# Side-chain replacements in a minibinder against a Parasutterella putative antidote protein

The target was a putative addiction module antidote protein from Parasutterella.

Target sequence: MDVDDFIRDDKSAAVFLNEMIRLDSGDGSMVRLAIGNIIKCHNVSEIAKTACVSRASLYSAFNKDGNPSFDMVQKVLAAMGLGIQFVPLENR

Starting binder sequence: MSKEKAEKLVKKLVKEIKKLPKEEKRMFGFILMGIAPSGMFSEELMNAMLDIVKNPEKRKKFTEELGKKIKGKDHKEAAKEFEKLANQ

Here is the predicted structure of the unmutated complex.
Amino acid sequence: MDVDDFIRDDKSAAVFLNEMIRLDSGDGSMVRLAIGNIIKCHNVSEIAKTACVSRASLYSAFNKDGNPSFDMVQKVLAAMGLGIQFVPLENR
Amino acid sequence: MSKEKAEKLVKKLVKEIKKLPKEEKRMFGFILMGIAPSGMFSEELMNAMLDIVKNPEKRKKFTEELGKKIKGKDHKEAAKEFEKLANQ
Repeated sequence: MDVDDFIRDDKSAAVFLNEMIRLDSGDGSMVRLAIGNIIKCHNVSEIAKTACVSRASLYSAFNKDGNPSFDMVQKVLAAMGLGIQFVPLENR
Repeated sequence: MSKEKAEKLVKKLVKEIKKLPKEEKRMFGFILMGIAPSGMFSEELMNAMLDIVKNPEKRKKFTEELGKKIKGKDHKEAAKEFEKLANQ
């Protein structure tokens, strides 16, 4: 099976993001990069339109050095059919 | 490879990467970031990465060689360098 379709699937994209969060050092860089990669596997123009942001804003925000607002993160994820759910950190 | 198997491999690989020291964790996470969305996501490549990550001597040698080749490259380019090196 061609794996390019793995990331385009909503469930698979959620699994990938949830796993990449586990690798983040706490500065959000891994999470932002992971979201950026998923955006690039979708229609970037449609995501930008639905989230009410520019394409340039998407690329700058979802980079290792970006600083997107929480509202922007929620809108972009929602445009891709993804939501946010909180879980306790392990070993607490 | 089925979606279920791909999901299991990603989970297994991240579990092992999470155990690594900060610099190695960041490097292998960066490489995995490039593999997953790029069509390079094969069972063979993922298992090769898992084998390297789980073996301290292979990981040390691989990290030294790969770190030099991926300096200044994006995660997609880094994934390609990983694939070349893993096939040796």

All structures and binding effects described here were computed, and none was measured.

## A to V at position 36

The binder with A to V at position 36 was predicted to outbind the starting design by a wide margin. In binder helix 2, A36 had touched only target F16, whereas valine reached both F6 and F16. Its branched side chain probably filled the space beside these aromatic rings better. Binder M33 lost its packing and backbone hydrogen bond with target N37, but the replacement was carried forward.

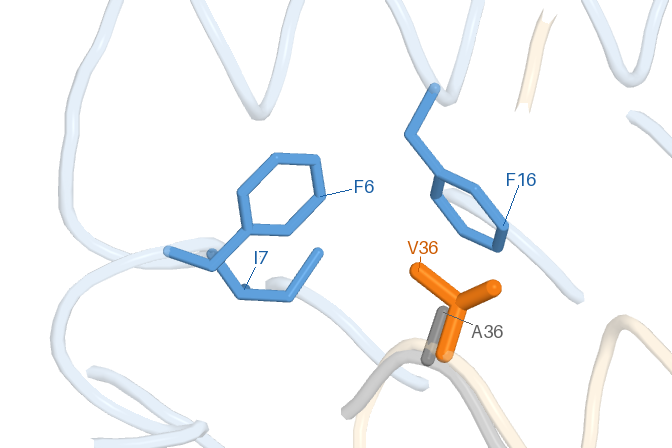
A to V at position 36, with the old side chain in gray, the new one in orange, and target F6, I7 and F16 in blue. In every panel, a dashed line is a polar contact in that particular model; the discussion ignores those that don't recur across predictions.

## K to N at position 18 and P to A at position 37

This variant combined K to N at position 18 with P to A at position 37, and modelled binding dropped sharply. Binder K18 had formed a salt bridge with target E90, and binder P37 had rested against target N37. The variant could not be placed reliably on the target, so neither its contacts nor the replacement responsible could be identified. Both were discarded.

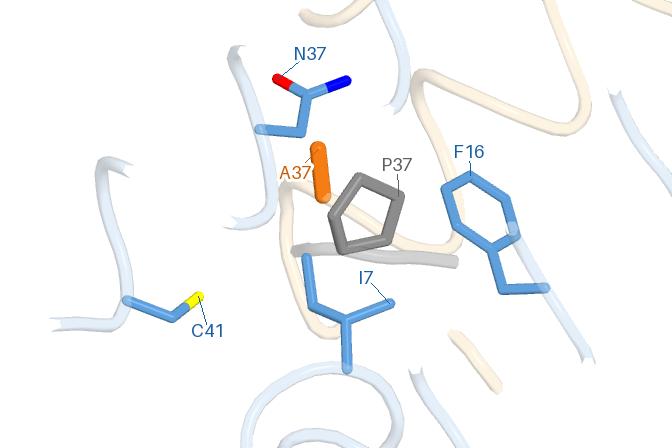
P to A at position 37, with target I7, F16, N37 and C41.

## K to R at position 25

Once K to R at position 25 was introduced, the predicted interaction persisted essentially unaltered. Both side chains lay against target L23 from helix 2, suggesting that either long, positively charged residue could supply this contact. Lysine was retained.

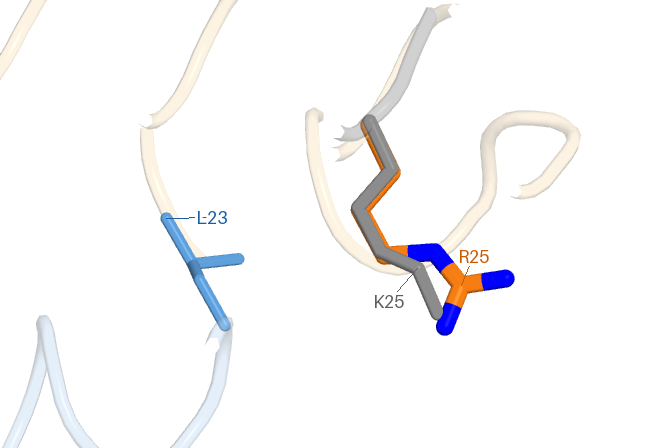
K to R at position 25, beside target L23.

## A to L at position 6 and K to N at position 11

With A to L at position 6 and K to N at position 11, predicted binding weakened greatly. In helix 1, binder A6 had touched target F6, and binder K11 had lain along target V15 and E19. No dependable model of the new complex emerged. Leucine may have crowded the ring, or asparagine may have lacked the reach and charge of lysine. Neither was kept.

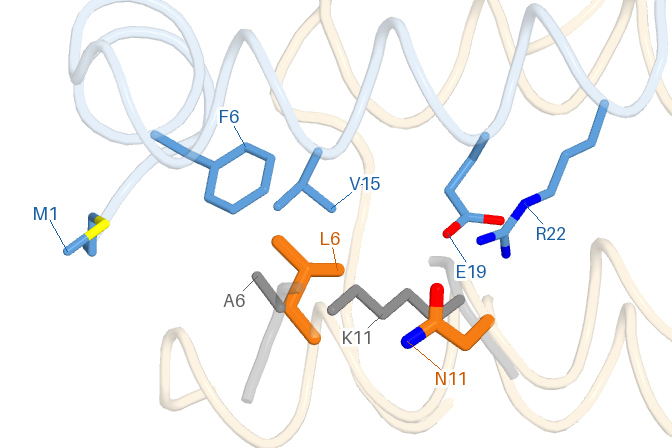
A to L at position 6 and K to N at position 11, with target F6, V15 and E19.

## R to F at position 26 and G to N at position 29

The computed verdict on R to F at position 26 with G to N at position 29 was greatly reduced binding. Binder R26 had grazed target M30, and binder G29 had grazed M20, L23 and M30. Both new side chains pressed against target M30, the asparagine also against L23, while binder H75 lost its hydrogen bond and packing with target N37. A polar amide may have been costly on this nonpolar patch, though its effect was not isolated. The pair was rejected.

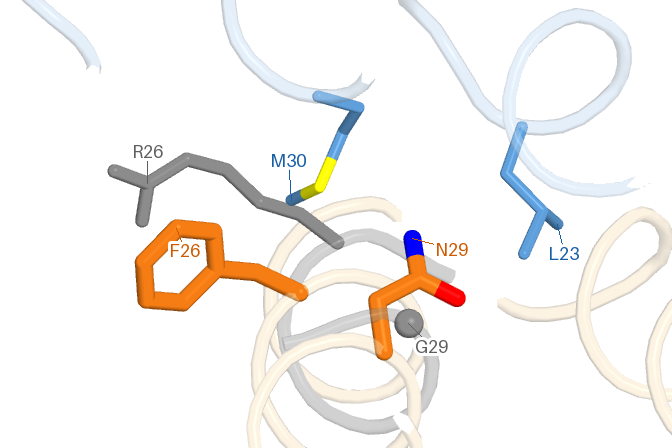
R to F at position 26 and G to N at position 29, with target L23 and M30.

## V to M at position 36

In the variant with V to M at position 36, predicted recognition of the target was much poorer. Methionine touched target F6 and F16, as valine had, and binder M33 regained contact with target N37, so the contacts did not explain the loss. A compact side chain may have suited the site better than a long, flexible one. Valine stayed.

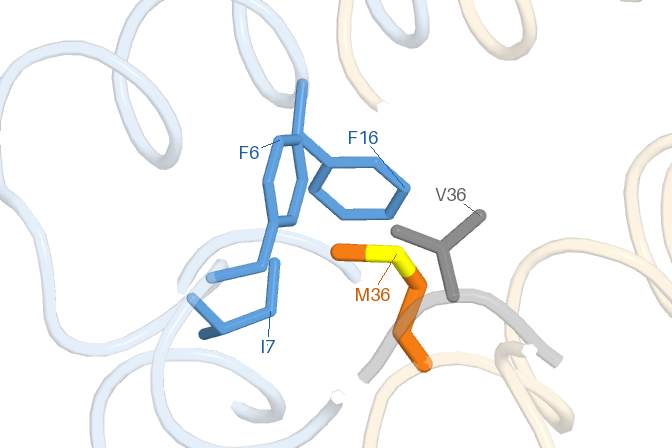
V to M at position 36, with target F6, I7 and F16.

## E to K at position 7 and S to A at position 38

The binder with E to K at position 7 and S to A at position 38 was predicted to match the best design so far. Binder E7 had formed a salt bridge with target K11 and a hydrogen bond with S12, but sat near the like-charged D9. Lysine gave up those bonds and that repulsion, which may have offset each other, while touching target F6, K11, S12 and V15. Binder A38 brushed target V3, where serine had made no stable contact, and binder M33 left target F16. Neither replacement was adopted.

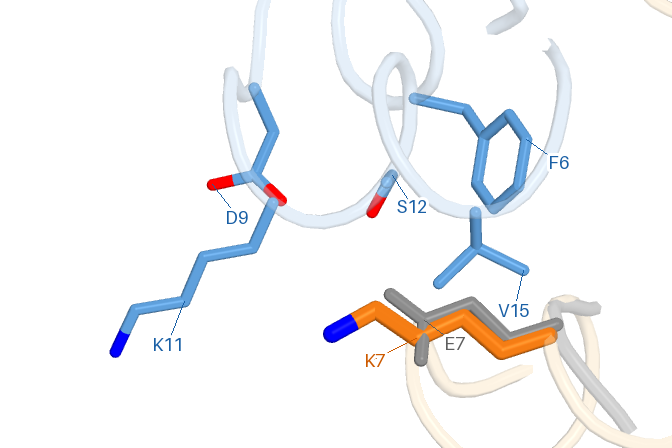
E to K at position 7, with target F6, D9, K11, S12 and V15.

## K to N at position 3 and K to R at position 11

When K to N at position 3 and K to R at position 11 were tried, modelled binding held steady. Binder position 3 traded contact with target M1 and a salt bridge with D9 for contact with F6 and a hydrogen bond to S12. Binder R11 stayed against target V15 and E19 and added a salt bridge with E19, possibly compensating for the one lost. Both lysines were retained.

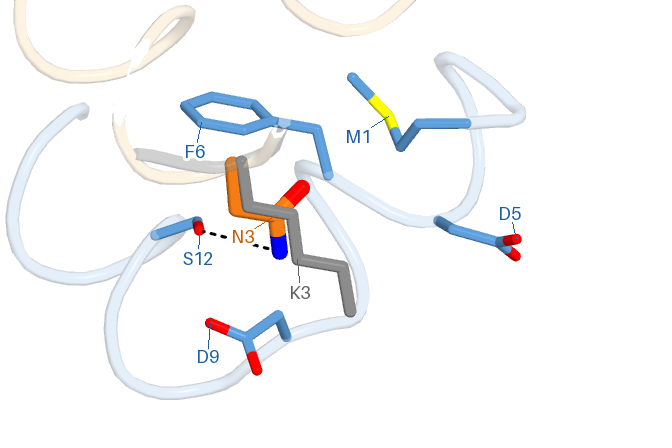
K to N at position 3, with target M1, F6, D9 and S12.

## M to W at position 1 and V to L at position 36

Once M to W at position 1 and V to L at position 36 were introduced, the predicted interaction weakened greatly. Tryptophan settled against target M1, which the binder's methionine had only skimmed. Leucine kept valine's contact with target F16 but lost F6. A poorer fit at position 36 was a plausible cause, although tryptophan could not be excluded, and both were dropped.

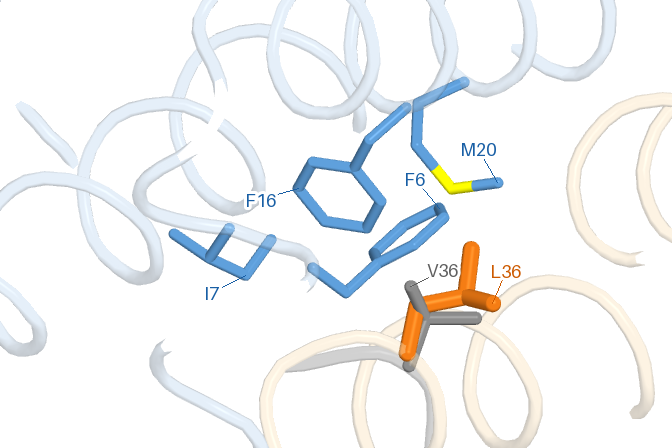
V to L at position 36, with target F6, I7, F16 and M20.

## M to I at position 33 and F to A at position 41

With M to I at position 33 and F to A at position 41, computed binding weakened. Isoleucine preserved methionine's contacts with target M20, M30, L33 and A34 but exchanged F16 for N37. In the binder loop, alanine still touched target V3 but no longer F6. Binder E7 also lost its hydrogen bond to target S12 and its proximity to D9. Either lost aromatic contact could have mattered, and neither replacement was kept.

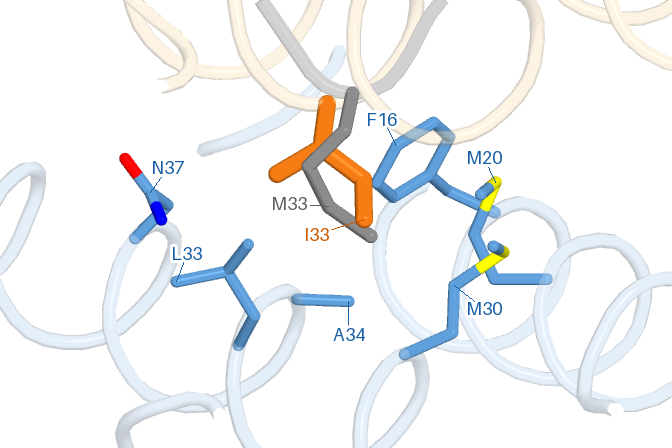
M to I at position 33, with target F16, M20, M30, L33, A34 and N37.

## K to V at position 25 and M to Y at position 33

The predicted verdict on K to V at position 25 with M to Y at position 33 was sharply reduced binding. Valine maintained the contact with target L23, and tyrosine kept methionine's neighbors while adding a hydrogen bond to the backbone of target M30. However, the binder shifted, perhaps to accommodate the rigid ring. Its K3 lost packing against target D9, and its E7 lost the bond to target S12. The variant was set aside.

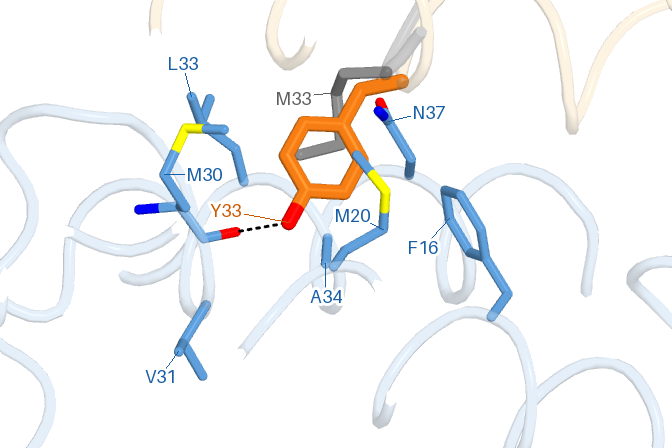
M to Y at position 33, with target F16, M20, M30, L33 and A34.

## M to I at position 33 and V to F at position 36

In the variant with M to I at position 33 and V to F at position 36, modelled recognition of the target was poorer. Isoleucine again exchanged target F16 for N37, now with a backbone hydrogen bond. Phenylalanine reached target I7 as well as F6 and F16. The added contacts suggested that fit mattered more than reach, but the replacements could not be judged separately. Neither was carried forward.

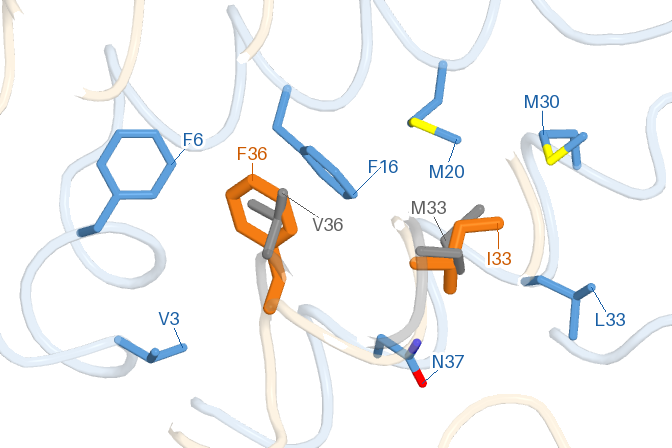
M to I at position 33 and V to F at position 36, with target F6, F16, M20 and N37.

## K to R at position 11 and V to N at position 14

The binder with K to R at position 11 and V to N at position 14 was predicted to fall far short of the best design so far. Binder V14 had nestled against target E19, R22 and L23. Asparagine lost R22 but hydrogen-bonded to the side chain and backbone of E19, and binder M33 gained a backbone hydrogen bond to target N37. Arginine kept target E19 but lost V15. Because arginine had appeared in a neutral variant, polarity at position 14 seemed the likelier cause. Both were discarded.

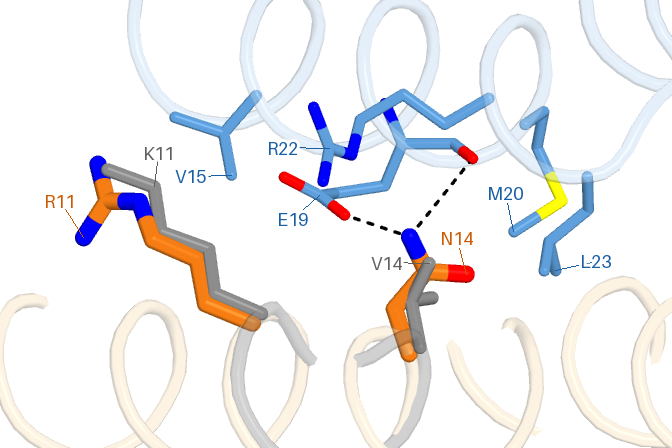
K to R at position 11 and V to N at position 14, with target V15, E19, R22 and L23.

## K to Y at position 3 and S to D at position 38

When K to Y at position 3 and S to D at position 38 were tried, modelled binding dropped. Tyrosine spread across target M1, D5, F6 and D9 but could not reproduce lysine's salt bridge with D9, and binder E7 lost its hydrogen bond to target S12. Aspartate, like serine, made no lasting contact. The more negative binder may have been less suited to the target's acidic N-terminal segment. The pair was not kept.

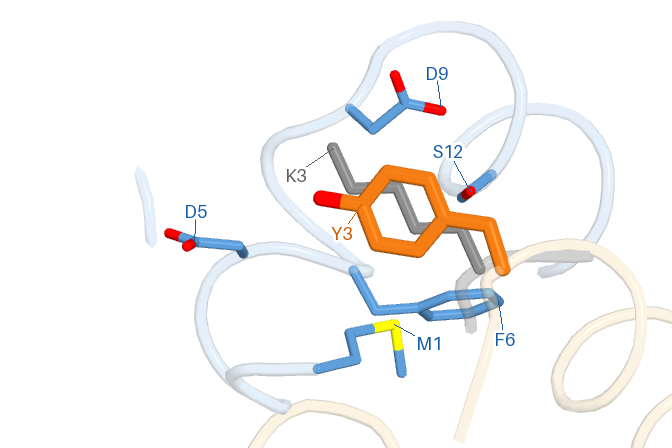
K to Y at position 3, with target M1, D5, F6 and D9.

## V to L at position 10 and H to P at position 75

Once V to L at position 10 and H to P at position 75 were introduced, the predicted interaction strengthened. Valine had touched only target E19, whereas leucine also reached F16. In helix 5, proline stayed against target N37 but lost histidine's hydrogen bond to it and the contact with target L33. Binder K11 also left target V15, and binder M33 left target F16. Leucine's added nonpolar reach may have outweighed these losses, but neither replacement was tested alone. Both were carried forward.

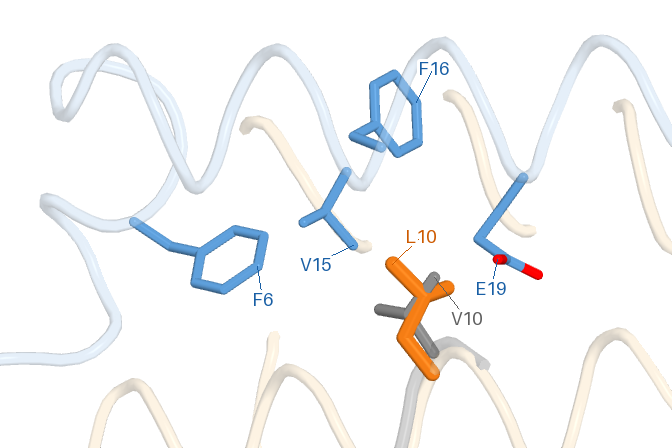
V to L at position 10, with target F6, V15, F16 and E19.

## P to V at position 37 and F to M at position 41

With P to V at position 37 and F to M at position 41, predicted binding improved. Binder P37 had touched target F16 in the best design so far, and valine reached both F16 and N37. Methionine preserved phenylalanine's contacts with target V3 and F6. Elsewhere, binder M33 regained target F16 and M20 and binder P75 gained target L33, while binder K3 left target F6 and binder L32 left target M20. Removing a helical proline or adding a flexible loop side chain may have let the surfaces settle together. Both were adopted.

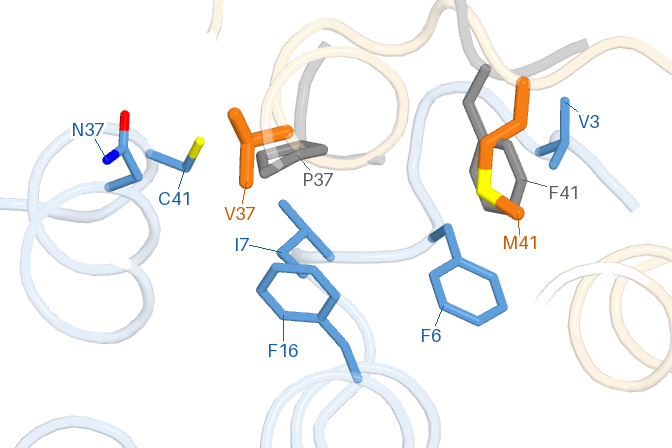
P to V at position 37 and F to M at position 41, with target V3, F6, F16 and N37.

## S to F at position 2

The computed verdict on S to F at position 2 was essentially unchanged binding. Serine had only brushed target M1, and phenylalanine found no consistent partner, although binder K3 regained target F6. This position probably lay too far toward the edge of the interface to benefit from a ring. Serine remained.

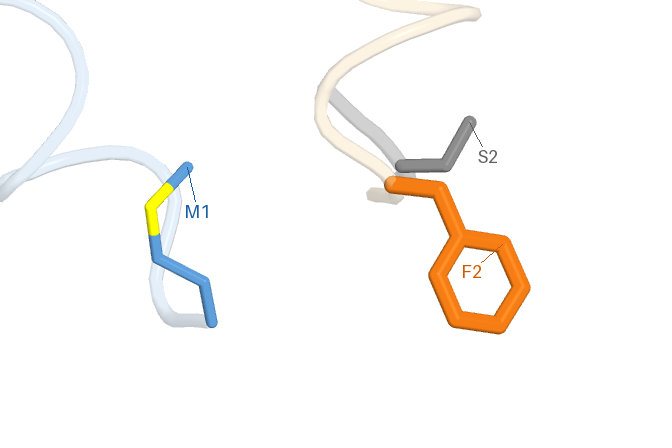
S to F at position 2, with target M1.

## K to E at position 12 and M to E at position 33

In the variant with K to E at position 12 and M to E at position 33, predicted recognition was far poorer. Binder position 12 had no stable target contact before or after. Glutamate at position 33 lost target M20 and M30, while hydrogen-bonding to target N37 and the backbone of A34. Binder K18 lost its salt bridge with target E90, and binder E7 gained target F6. A charge within the hydrophobic patch was the likely problem, and the variant was rejected.

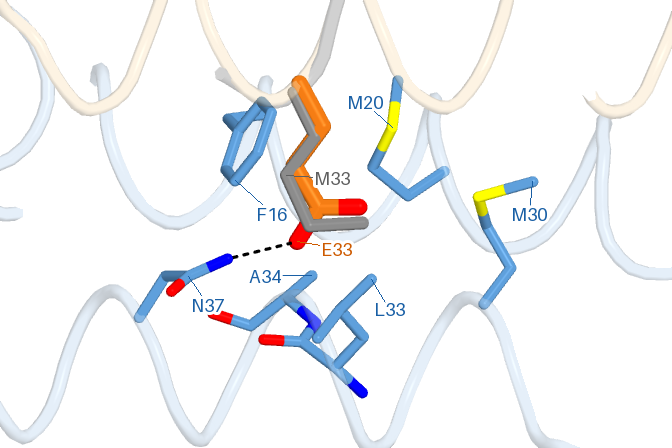
M to E at position 33, with target F16, M20, M30, L33, A34 and N37.

## M to E at position 33

The binder with M to E at position 33 alone was predicted to underperform the best design so far by a large margin. Glutamate made the same hydrogen bonds and again lost target M20 and M30, although the salt bridge to target E90 survived. This replacement was therefore sufficient for a large loss, probably because the hydrogen bonds could not repay the cost of burying a carboxylate. Methionine was retained.

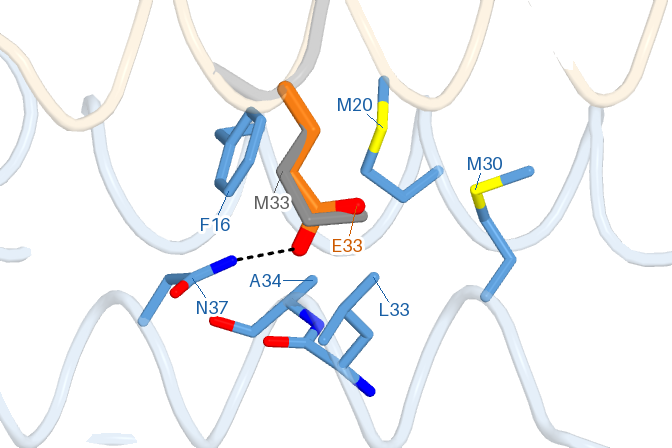
M to E at position 33, among target F16, M20, M30, L33, A34 and N37.

## The resulting design and the target's preferences

The best design overall combined V to L at position 10, A to V at position 36, P to V at position 37, F to M at position 41 and H to P at position 75. It was predicted to bind far better than the starting design, with a confidently modelled interface.

Final binder sequence: MSKEKAEKLLKKLVKEIKKLPKEEKRMFGFILMGIVVSGMMSEELMNAMLDIVKNPEKRKKFTEELGKKIKGKDPKEAAKEFEKLANQ

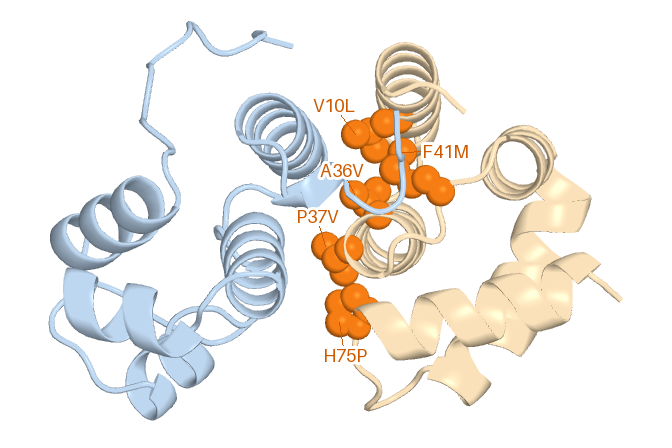
The whole final complex, with the target in pale blue, the binder in pale orange and the side chains that differ from the start as orange spheres.

The predictions favored a closely fitted hydrophobic face on binder helix 2. At position 33 they favored methionine, which spanned target F16, M20, M30, L33 and A34. At position 36 they favored valine against target F6 and F16, far ahead of alanine or methionine. Nonpolar L10, V37 and M41 of the binder extended this face around the same rings, although these and P75 were supported only as parts of paired replacements.

Along helix 1, the favored design kept a small A6 against target F6, a nonpolar V14 beside target L23, and positive side chains at positions 3, 11 and 18 facing target D9, E19 and E90. Binder positions 2, 3, 7, 11, 25 and 38 tolerated some change. The predictions argued most directly against glutamate at position 33 and methionine at position 36. Less directly, they disfavored isoleucine or tyrosine at 33, leucine or phenylalanine at 36, and asparagine at 14 or 29, even where these added contacts or hydrogen bonds.